Fitting a minibinder to a Bacillaceae methyltransferase

The surface this binder covers, on a class I SAM-dependent methyltransferase from Bacillaceae, is part helix and part loop. Helical residues from near the start of the chain sit beside a much later stretch, and together they present aromatic rings, aliphatic side chains and exposed backbone.

Target sequence: MESTYLNCLALFGVGGAHPGGLNLTRRILSREKMDASTKVLDVGCGTGQTSAFISKQYQCHVTALDYNKIMLEKAKKRFHSMNLQIETQYGTAENLPFGNDTFDFILSESVTAFTDVSKSVPEYKRVLKPDGVLLAIEMMRETDVSEKQMKEILDFYGVKQLLNEQEWRTNFEKAGFEQIEVEKVELRPDIHKVDVSNDYSLSKQIDPSFYKIFEKHHHLSILYKDILGCGIFRCSV

The starting minibinder, 78 residues long: SDKPIFGFLRFQLAGASSWESAGQAVDLFAEHFEDMKSKFSDPALIYDKIDRSKKLVANAEGMPVDDIIARIDAILDE

Structure prediction before any mutation:
């Protein structure tokens, strides 16, 4: 079941909707060895901004997967207009339509938090080659929250869980990852710095009720600035 | 009022890292509003805030982006 927040992002065609945007992603990827023989899964590819970047920059074999049909259609349009040969796949991270030991890298940009991590993380491990790497940029709880605060966050964003750093580590370990490197994204006092400039692909007919989604997101971002953080996870065997 | 529409502009501005990208956000929002204006009962108010935001950005070269955003927010909150 897809969240109203994620549907809003899809209708407005928002690219790079995570802290640090594509600039953070470029930095993370620059630390990896990628070349024309490398197979990458972009799980939750959105409008395909990152998939397109990886394909152009590293000449990798990129598979772009998304569960949202609106996002995937926008990604296909982007790849076609850029003459990029990127395989697109409709699917869910909780049951990946790929065989074991397929990918060298999986990139998850604020996607796994919206899944049942007890299902998706084992699927990442399954489809990764034995020496493969999971690179995940995920929402992460920085402080304890009341039951009321937790419910409000989960209900609005449609996240299945709001894990802290240790809970993320535990989920990755249960799936068989042995080396888990974590870097915290340090959020500036202006908690709205998501680098999404110039990367919008708006659908033609958008119900005005979706504007309230952006308004509430803005409100919650301010209200919960000390609770909501972001972790960068590099997971391997 | 029709103020929820500005939630989209605020979302765009939160991602702006420069004077140029703040201007691009206002311009994109203006184009979006042209497509949506028939769905609003008082488009003149929205046009006014768009025009004032464009003028602000046009005169803001060299200003820190956070200051630009704060001034646009003030216009939107009026």
């Amino acid at each position: 079941m897809e969240s109203t927040y994620l549907n809003c992002l899809a209708l407005f065609g928002v690219g790079g909707a995570h802290p640090g945007g594509l600039n953070l992603t470029r930095r993370i990827l620059s630390r990896e060895k990628m070349d024309a023989s490398t197979k990458v899964l972009d799980v939750g590819c959105g409008t395909g901004q990152t998939s397109a970047f990886i394909s152009k920059q590293y000449q990798c074999h990129v598979t772009a997967l998304d569960y949202n049909k609106i996002m995937l259609e926008k990604a296909k349009k982007r790849f076609h207009s850029m003459n990029l040969q990127i395989e697109t796949q409709y699917g869910t991270a909780e049951n990946l339509p790929f065989g074991n030991d397929t990918f060298d890298f999986i990139l998850s940009e604020s996607v796994t938090a919206f899944t049942d991590v007890s299902k998706s993380v084992p699927e990442y491990k399954r489809v990764l080659k034995p020496d493969g790497v999971l690179l995940a940029i995920e929402m992460m709880r920085e402080t304890d929250v009341s039951e009321k605060q937790m419910k409000e966050i989960l209900d609005f964003y449609g996240v299945k869980q709001l894990l802290n750093e240790q809970e993320w580590r535990t989920n990755f370990e249960k799936a068989g990852f042995e080396q888990i490197e974590v870097e915290k994204v340090e959020l500036r006092p202006d908690i709205h710095k998501v680098d999404v400039s110039n990367d919008y692909s708006l659908s033609k007919q958008i119900d005005p009720s979706f504007y309230k989604i952006f308004e509430k997101h803005h409100h919650l971002s301010i209200l919960y600035k000390d609770i909501l953080g972001c972790g960068i996870f590099r997971c391997s065997v | 009022s029709d103020k929820p529409i500005f939630g989209f502009l605020r979302f765009q501005l939160a991602g702006a890292s420069s004077w140029e990208s703040a201007g691009q956000a206002v311009d994109l929002f203006a184009e979006h509003f042209e497509d949506m204006k028939s769905k609003f009962s008082d488009p003149a108010l929205i046009y006014d805030k768009i025009d004032r935001s464009k003028k602000l950005v046009a005169n803001a070269e060299g200003m820190p982006v956070d200051d630009i955003i704060a001034r646009i927010d003030a216009i939107l909150d009026e």

Every structure and every effect on binding described here is computed rather than measured.

At the start, the binder's first helix sets Phe8 and Phe11 against a patch that includes the target's Phe12, Tyr200 and Phe214. Its second helix runs past the target's Leu202, Pro208 and Tyr211. All mutations are in the binder, and each variant is built on and compared with the baseline, the best design so far.

Asparagine in place of Gln12 ranks worse. On the first helix, glutamine rests against the target's Tyr200. The shorter amide keeps that contact and adds a hydrogen bond, but the second helix loses some packing on the target's Leu202 and Pro208, which may outweigh the gain.

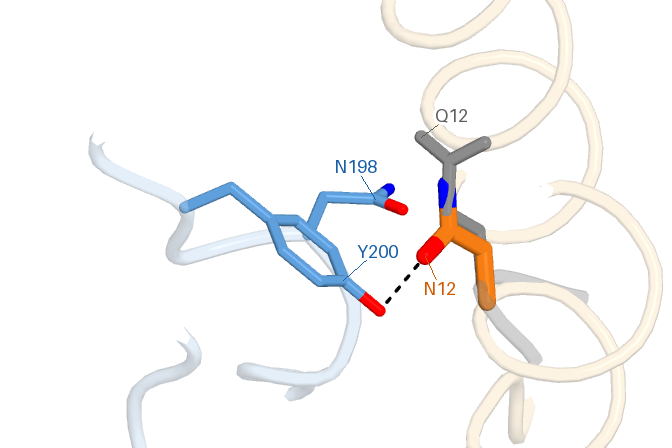
Asparagine (orange) in place of the binder's Gln12 (gray), with the target's Asn198 and Tyr200 in blue. In every panel, a dashed line is a polar contact in that particular model; the text follows the consensus of the predictions, so the two can differ.

With arginine in place of Phe8, the design is predicted to bind far more weakly. The phenylalanine nestles among the target's Phe12, Tyr200, Leu202, Tyr211 and Phe214, whereas the variant cannot be placed reliably. Burying a charge in such greasy surroundings is probably costly.

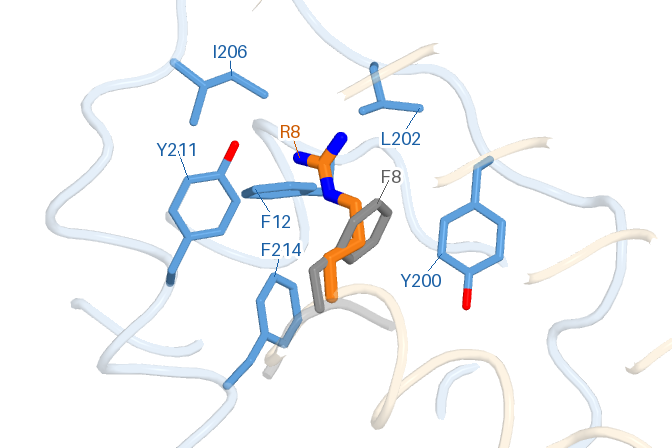
Arginine in place of Phe8, laid onto the earlier design's pose, amid target residues including Phe12, Tyr200 and Phe214.

Methionine in place of Gln12, together with glutamine in place of Met36, ranks better. Met12 still lies against the target's Tyr200. On the second helix, position 36 trades packing on the target's Pro208 and Tyr211 for a hydrogen bond to the backbone of its Lys204, while the binder's Gln24 picks up the target's Val196. Either mutation could be responsible, and both enter the baseline.

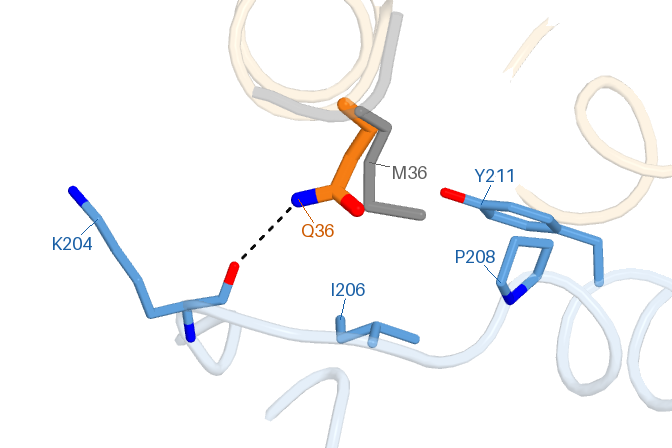
Glutamine in place of Met36, with the target's Lys204, Ile206, Pro208 and Tyr211.

Glutamine in place of Phe11 and phenylalanine in place of Leu28 make the modelled interaction much weaker. Phe11 had touched the target's Leu9, Val14, Tyr200, Phe214 and His217, and Leu28 had met that same tyrosine from the second helix. No trustworthy complex emerges. Lost hydrophobic packing at 11 is a plausible cause, though crowding at 28 could contribute.

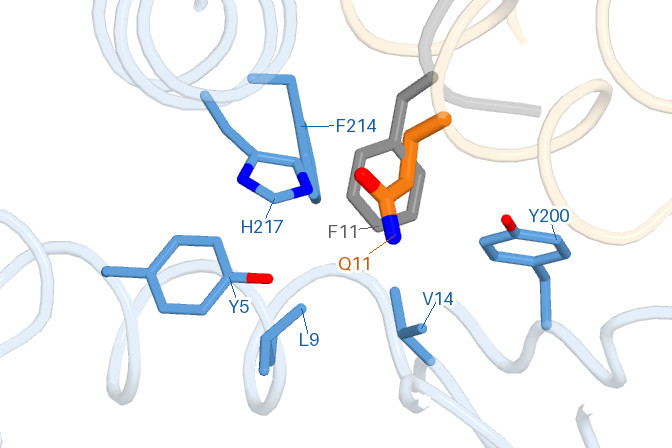
Glutamine in place of Phe11, near target residues including Leu9, Val14, Phe214 and His217.

Tyrosine in place of Glu20 underperforms in silico. Neither side chain makes lasting contact with the target from this second-helix position. Elsewhere, the binder's Ser18 gains a hydrogen bond to the target's Asp195, and the binder's Gln24 lets go of the target's Val196. Nothing at position 20 itself explains the result.

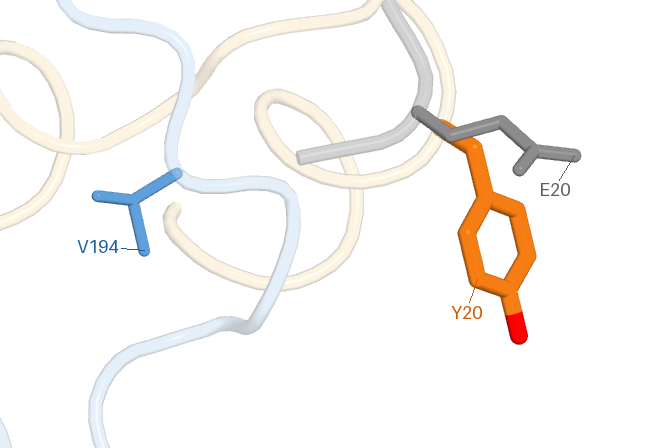
Tyrosine in place of Glu20, with the target's Val194.

Leucine in place of Phe11, paired with arginine in place of Leu28, ranks far worse. Of the ring's target partners, leucine keeps only Phe214, and arginine merely grazes the target's Asn198 and Tyr200. The binder shifts, and its Gln24 loses the target's Val196. Packing thins at both mutated sites, so neither can take the blame alone.

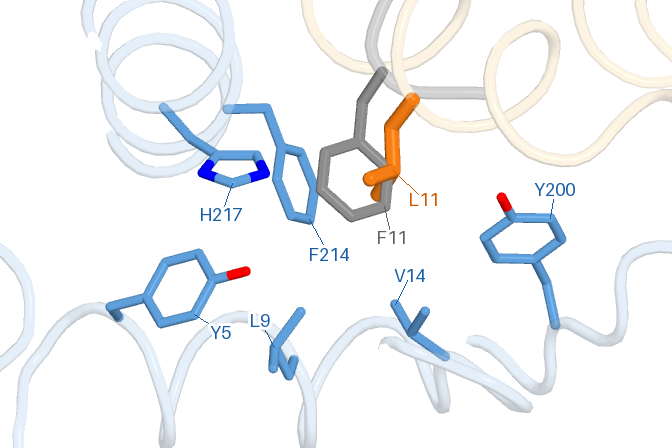
Leucine in place of Phe11, near target residues including Val14, Tyr200 and Phe214.

Serine in place of Phe8 plus leucine in place of Phe11 is computed to be highly unfavorable. Both rings had leaned on the target's Tyr200 and Phe214, and without them the binder finds no dependable position. The smaller side chains probably leave too much of the patch unfilled.

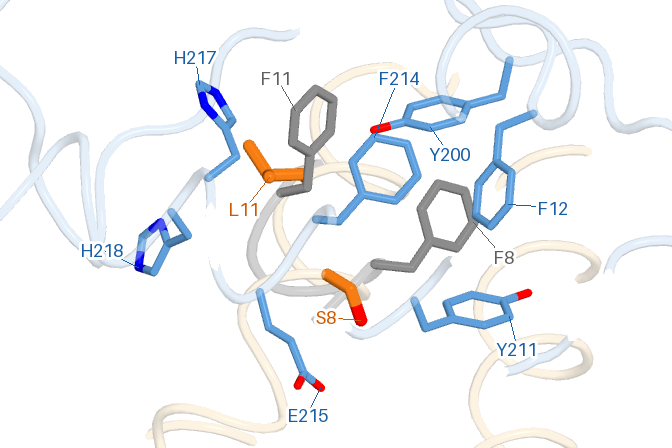
Serine in place of Phe8 and leucine in place of Phe11, with target residues including Phe12, Tyr200 and Phe214.

The modelled interaction gets weaker with isoleucine in place of His32. This second-helix histidine touches the target's Leu202 and Tyr211 and hydrogen bonds to the tyrosine. Isoleucine retains only the leucine contact, and the binder moves on the surface. A ring that can both pack and hydrogen bond seems to help seat it.

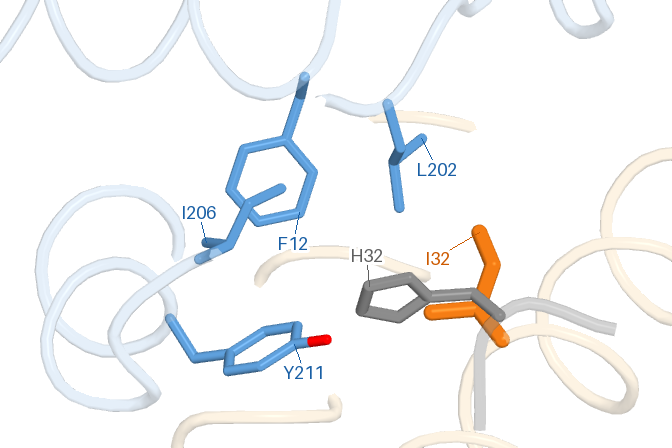
Isoleucine in place of His32, with the target's Phe12, Leu202, Ile206 and Tyr211.

A variant with tyrosine in place of Phe8 and methionine in place of Gln24 ranks far worse. Tyrosine keeps most of the old ring's neighbors but loses the target's Leu202. On the second helix, methionine cannot reproduce glutamine's hydrogen bond to the backbone of the target's Val196. That loss, an awkwardly buried hydroxyl, or both could be the cause.

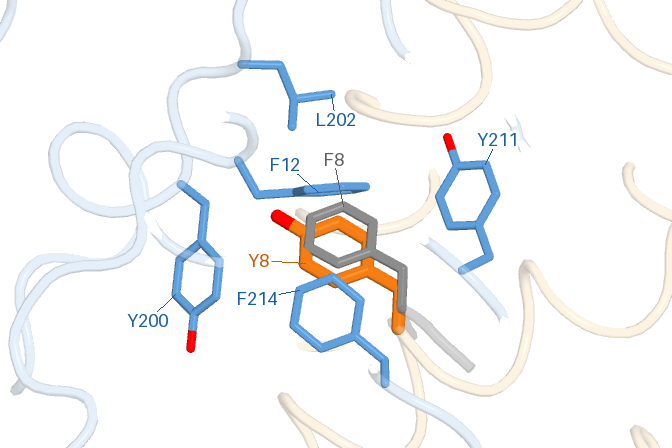
Tyrosine in place of Phe8, with the target's Phe12, Tyr200, Leu202, Tyr211 and Phe214.

With phenylalanine in place of Lys39, the design is predicted to bind more tightly. At the end of the second helix, lysine had touched the target's Pro208 and hydrogen bonded to the backbone of its Ile206. The ring gives up that bond but lies across the target's Gln205, Ile206 and Pro208, suggesting that broad packing is worth more here. Phe39 joins the baseline.

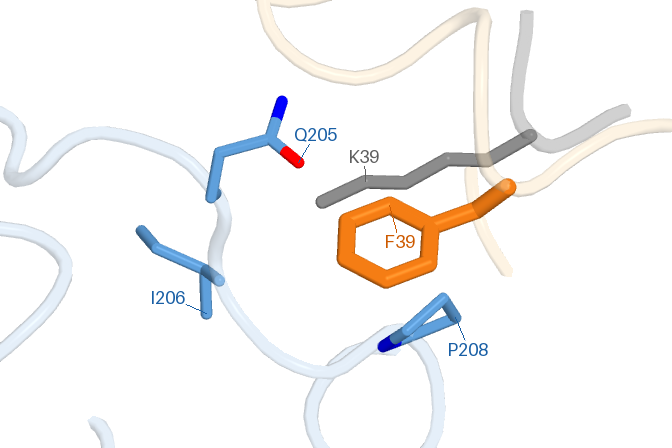
Phenylalanine in place of Lys39, with the target's Gln205, Ile206 and Pro208.

Leucine in place of Met12, combined with asparagine in place of Phe39, underperforms by a wide margin in silico. Leucine still meets the target's Tyr200, but asparagine hardly reaches its Ile206 and Pro208. The binder's Asp35 and Gln36 also lose hydrogen bonds to the target's Gln205. The contacts point toward position 39, although this pairing cannot separate the two effects.

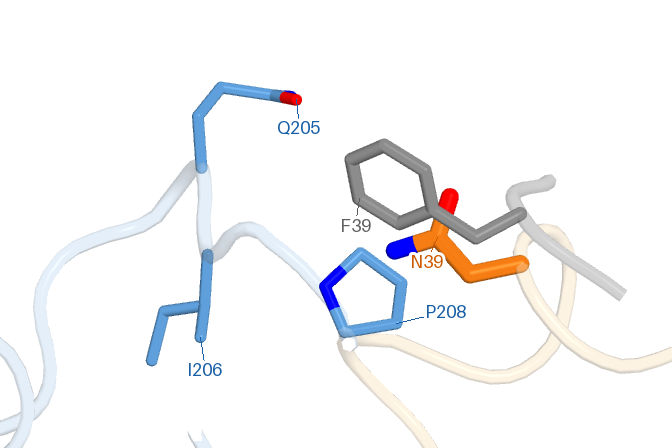
Asparagine in place of Phe39, with the target's Gln205, Ile206 and Pro208.

Tyrosine in place of Gly7 makes the modelled interaction stronger. Lacking a side chain, this first-helix glycine only skimmed the target. Tyrosine reaches the target's Phe214, Glu215 and His218, apparently covering unused surface, and replacing glycine may also steady the helix. Tyr7 is carried forward.

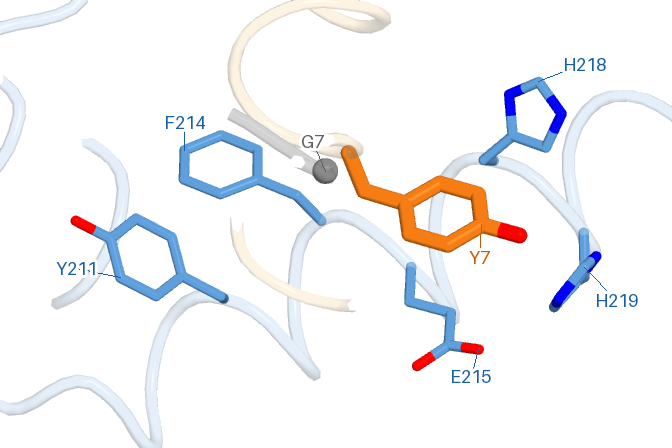
Tyrosine in place of Gly7, with target residues including Phe214, Glu215 and His218.

Asparagine in place of Phe39, now on its own, ranks worse. The small amide holds on to the target's Pro208 but not its Gln205 or Ile206, and the hydrogen bonds from the binder's Asp35 and Gln36 to that glutamine disappear again. The ring may therefore support its neighbors' contacts as well as making its own.

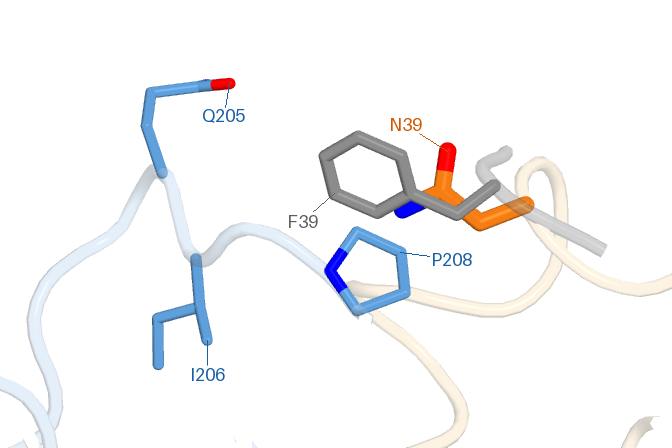
Asparagine in place of Phe39, beside the target's Gln205, Ile206 and Pro208.

Tryptophan in place of Ile5 is computed to be strongly unfavorable. Early in the first helix, isoleucine sits against the target's Tyr211. Tryptophan keeps that contact and adds the target's Pro208, yet the binder's Asp35 and Gln36 lose their bonds to the target's Gln205. Its bulk may push the second helix away from that loop.

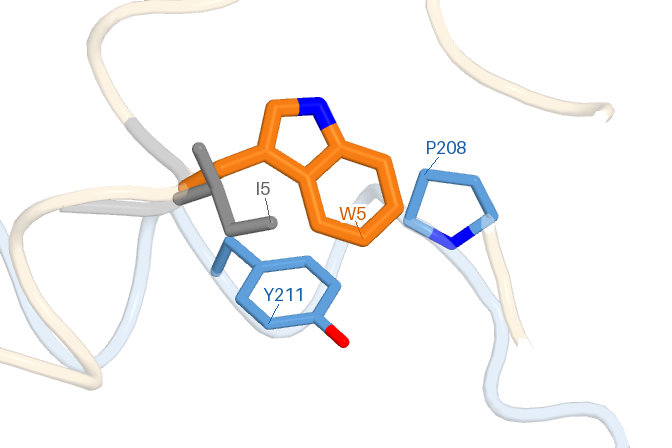
Tryptophan in place of Ile5, with the target's Pro208 and Tyr211.

Predicted binding is much weaker with isoleucine in place of both Phe8 and Ala25. Ile8 stays against the target's Phe12, Tyr211 and Phe214 but misses its Tyr200 and Leu202. On the second helix, position 25 goes from brushing the target's Val196 to no stable contact. Shorter reach at 8 is a likely cause, though it is not isolated.

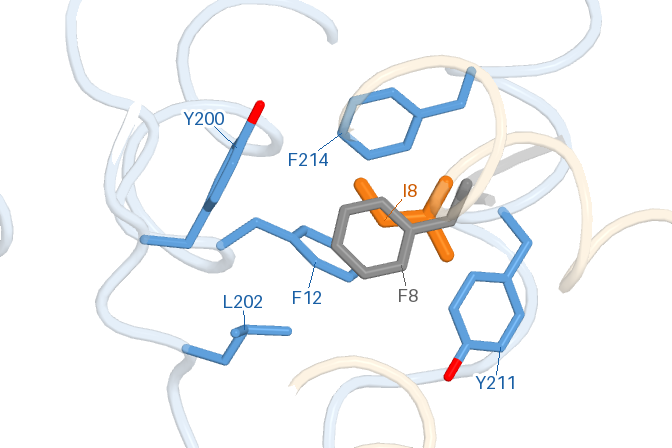
Isoleucine in place of Phe8, with the target's Phe12, Tyr200, Leu202, Tyr211 and Phe214.

Isoleucine in place of Met12 ranks about the same. Both side chains rest on the target's Tyr200, which appears to accept either nonpolar shape. The baseline keeps methionine.

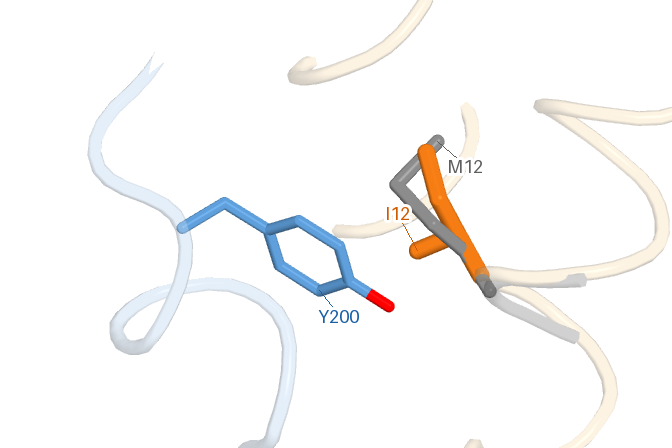
Isoleucine in place of Met12, with the target's Tyr200.

Leucine in place of Met12, along with lysine in place of Phe39, underperforms in silico. Leucine preserves the contact with the target's Tyr200. Lysine recovers its bond to the backbone of the target's Ile206 but packs only against its Pro208, and the binder's Asp35 and Gln36 lose their bonds to the target's Gln205. This fits a preference for the ring, although leucine is never tested alone.

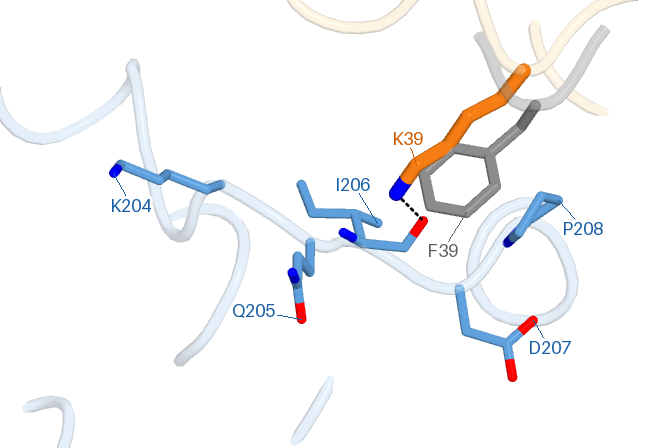
Lysine in place of Phe39, with the target's Lys204 through Pro208.

The best design overall carries tyrosine in place of Gly7, methionine in place of Gln12, glutamine in place of Met36 and phenylalanine in place of Lys39. It ranks far better than the start, and its interface is predicted with confidence.

Final sequence: SDKPIFYFLRFMLAGASSWESAGQAVDLFAEHFEDQKSFFSDPALIYDKIDRSKKLVANAEGMPVDDIIARIDAILDE

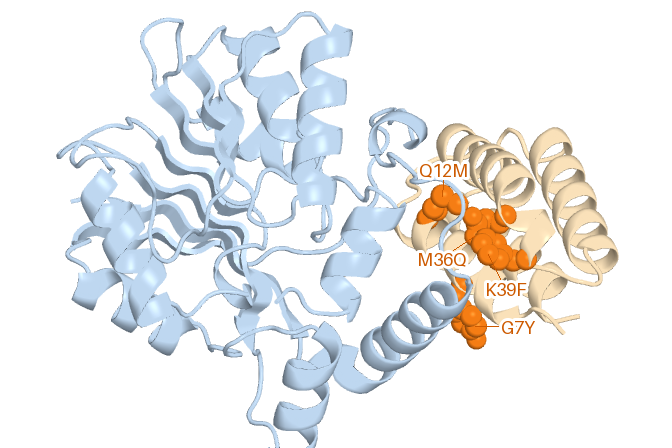
The whole final complex, with the target pale blue, the binder pale orange and side chains that differ from the start as orange spheres.

For this target, the predictions favor an aromatic face on the binder's first helix. Phe8 and Phe11 fill the patch around the target's Tyr200 and Phe214, although most of the evidence for them comes from paired mutations. Tyr7 extends that face toward the target's His218, and position 12 takes methionine or isoleucine about equally well.

On the second helix, they favor a mix of packing and hydrogen bonding: histidine at 32 against the target's Tyr211, and phenylalanine at 39 across its Gln205, Ile206 and Pro208. Glutamines at 24 and 36 bond to exposed target backbone and Leu28 adds nonpolar contact, though none of these is tested separately.

The predictions argue against a charge at binder position 8, smaller replacements for the rings at 8, 11 and 39, tryptophan at 5 and tyrosine at 20. They also suggest judging any new contact by what it costs elsewhere, especially along the target's loop around Gln205.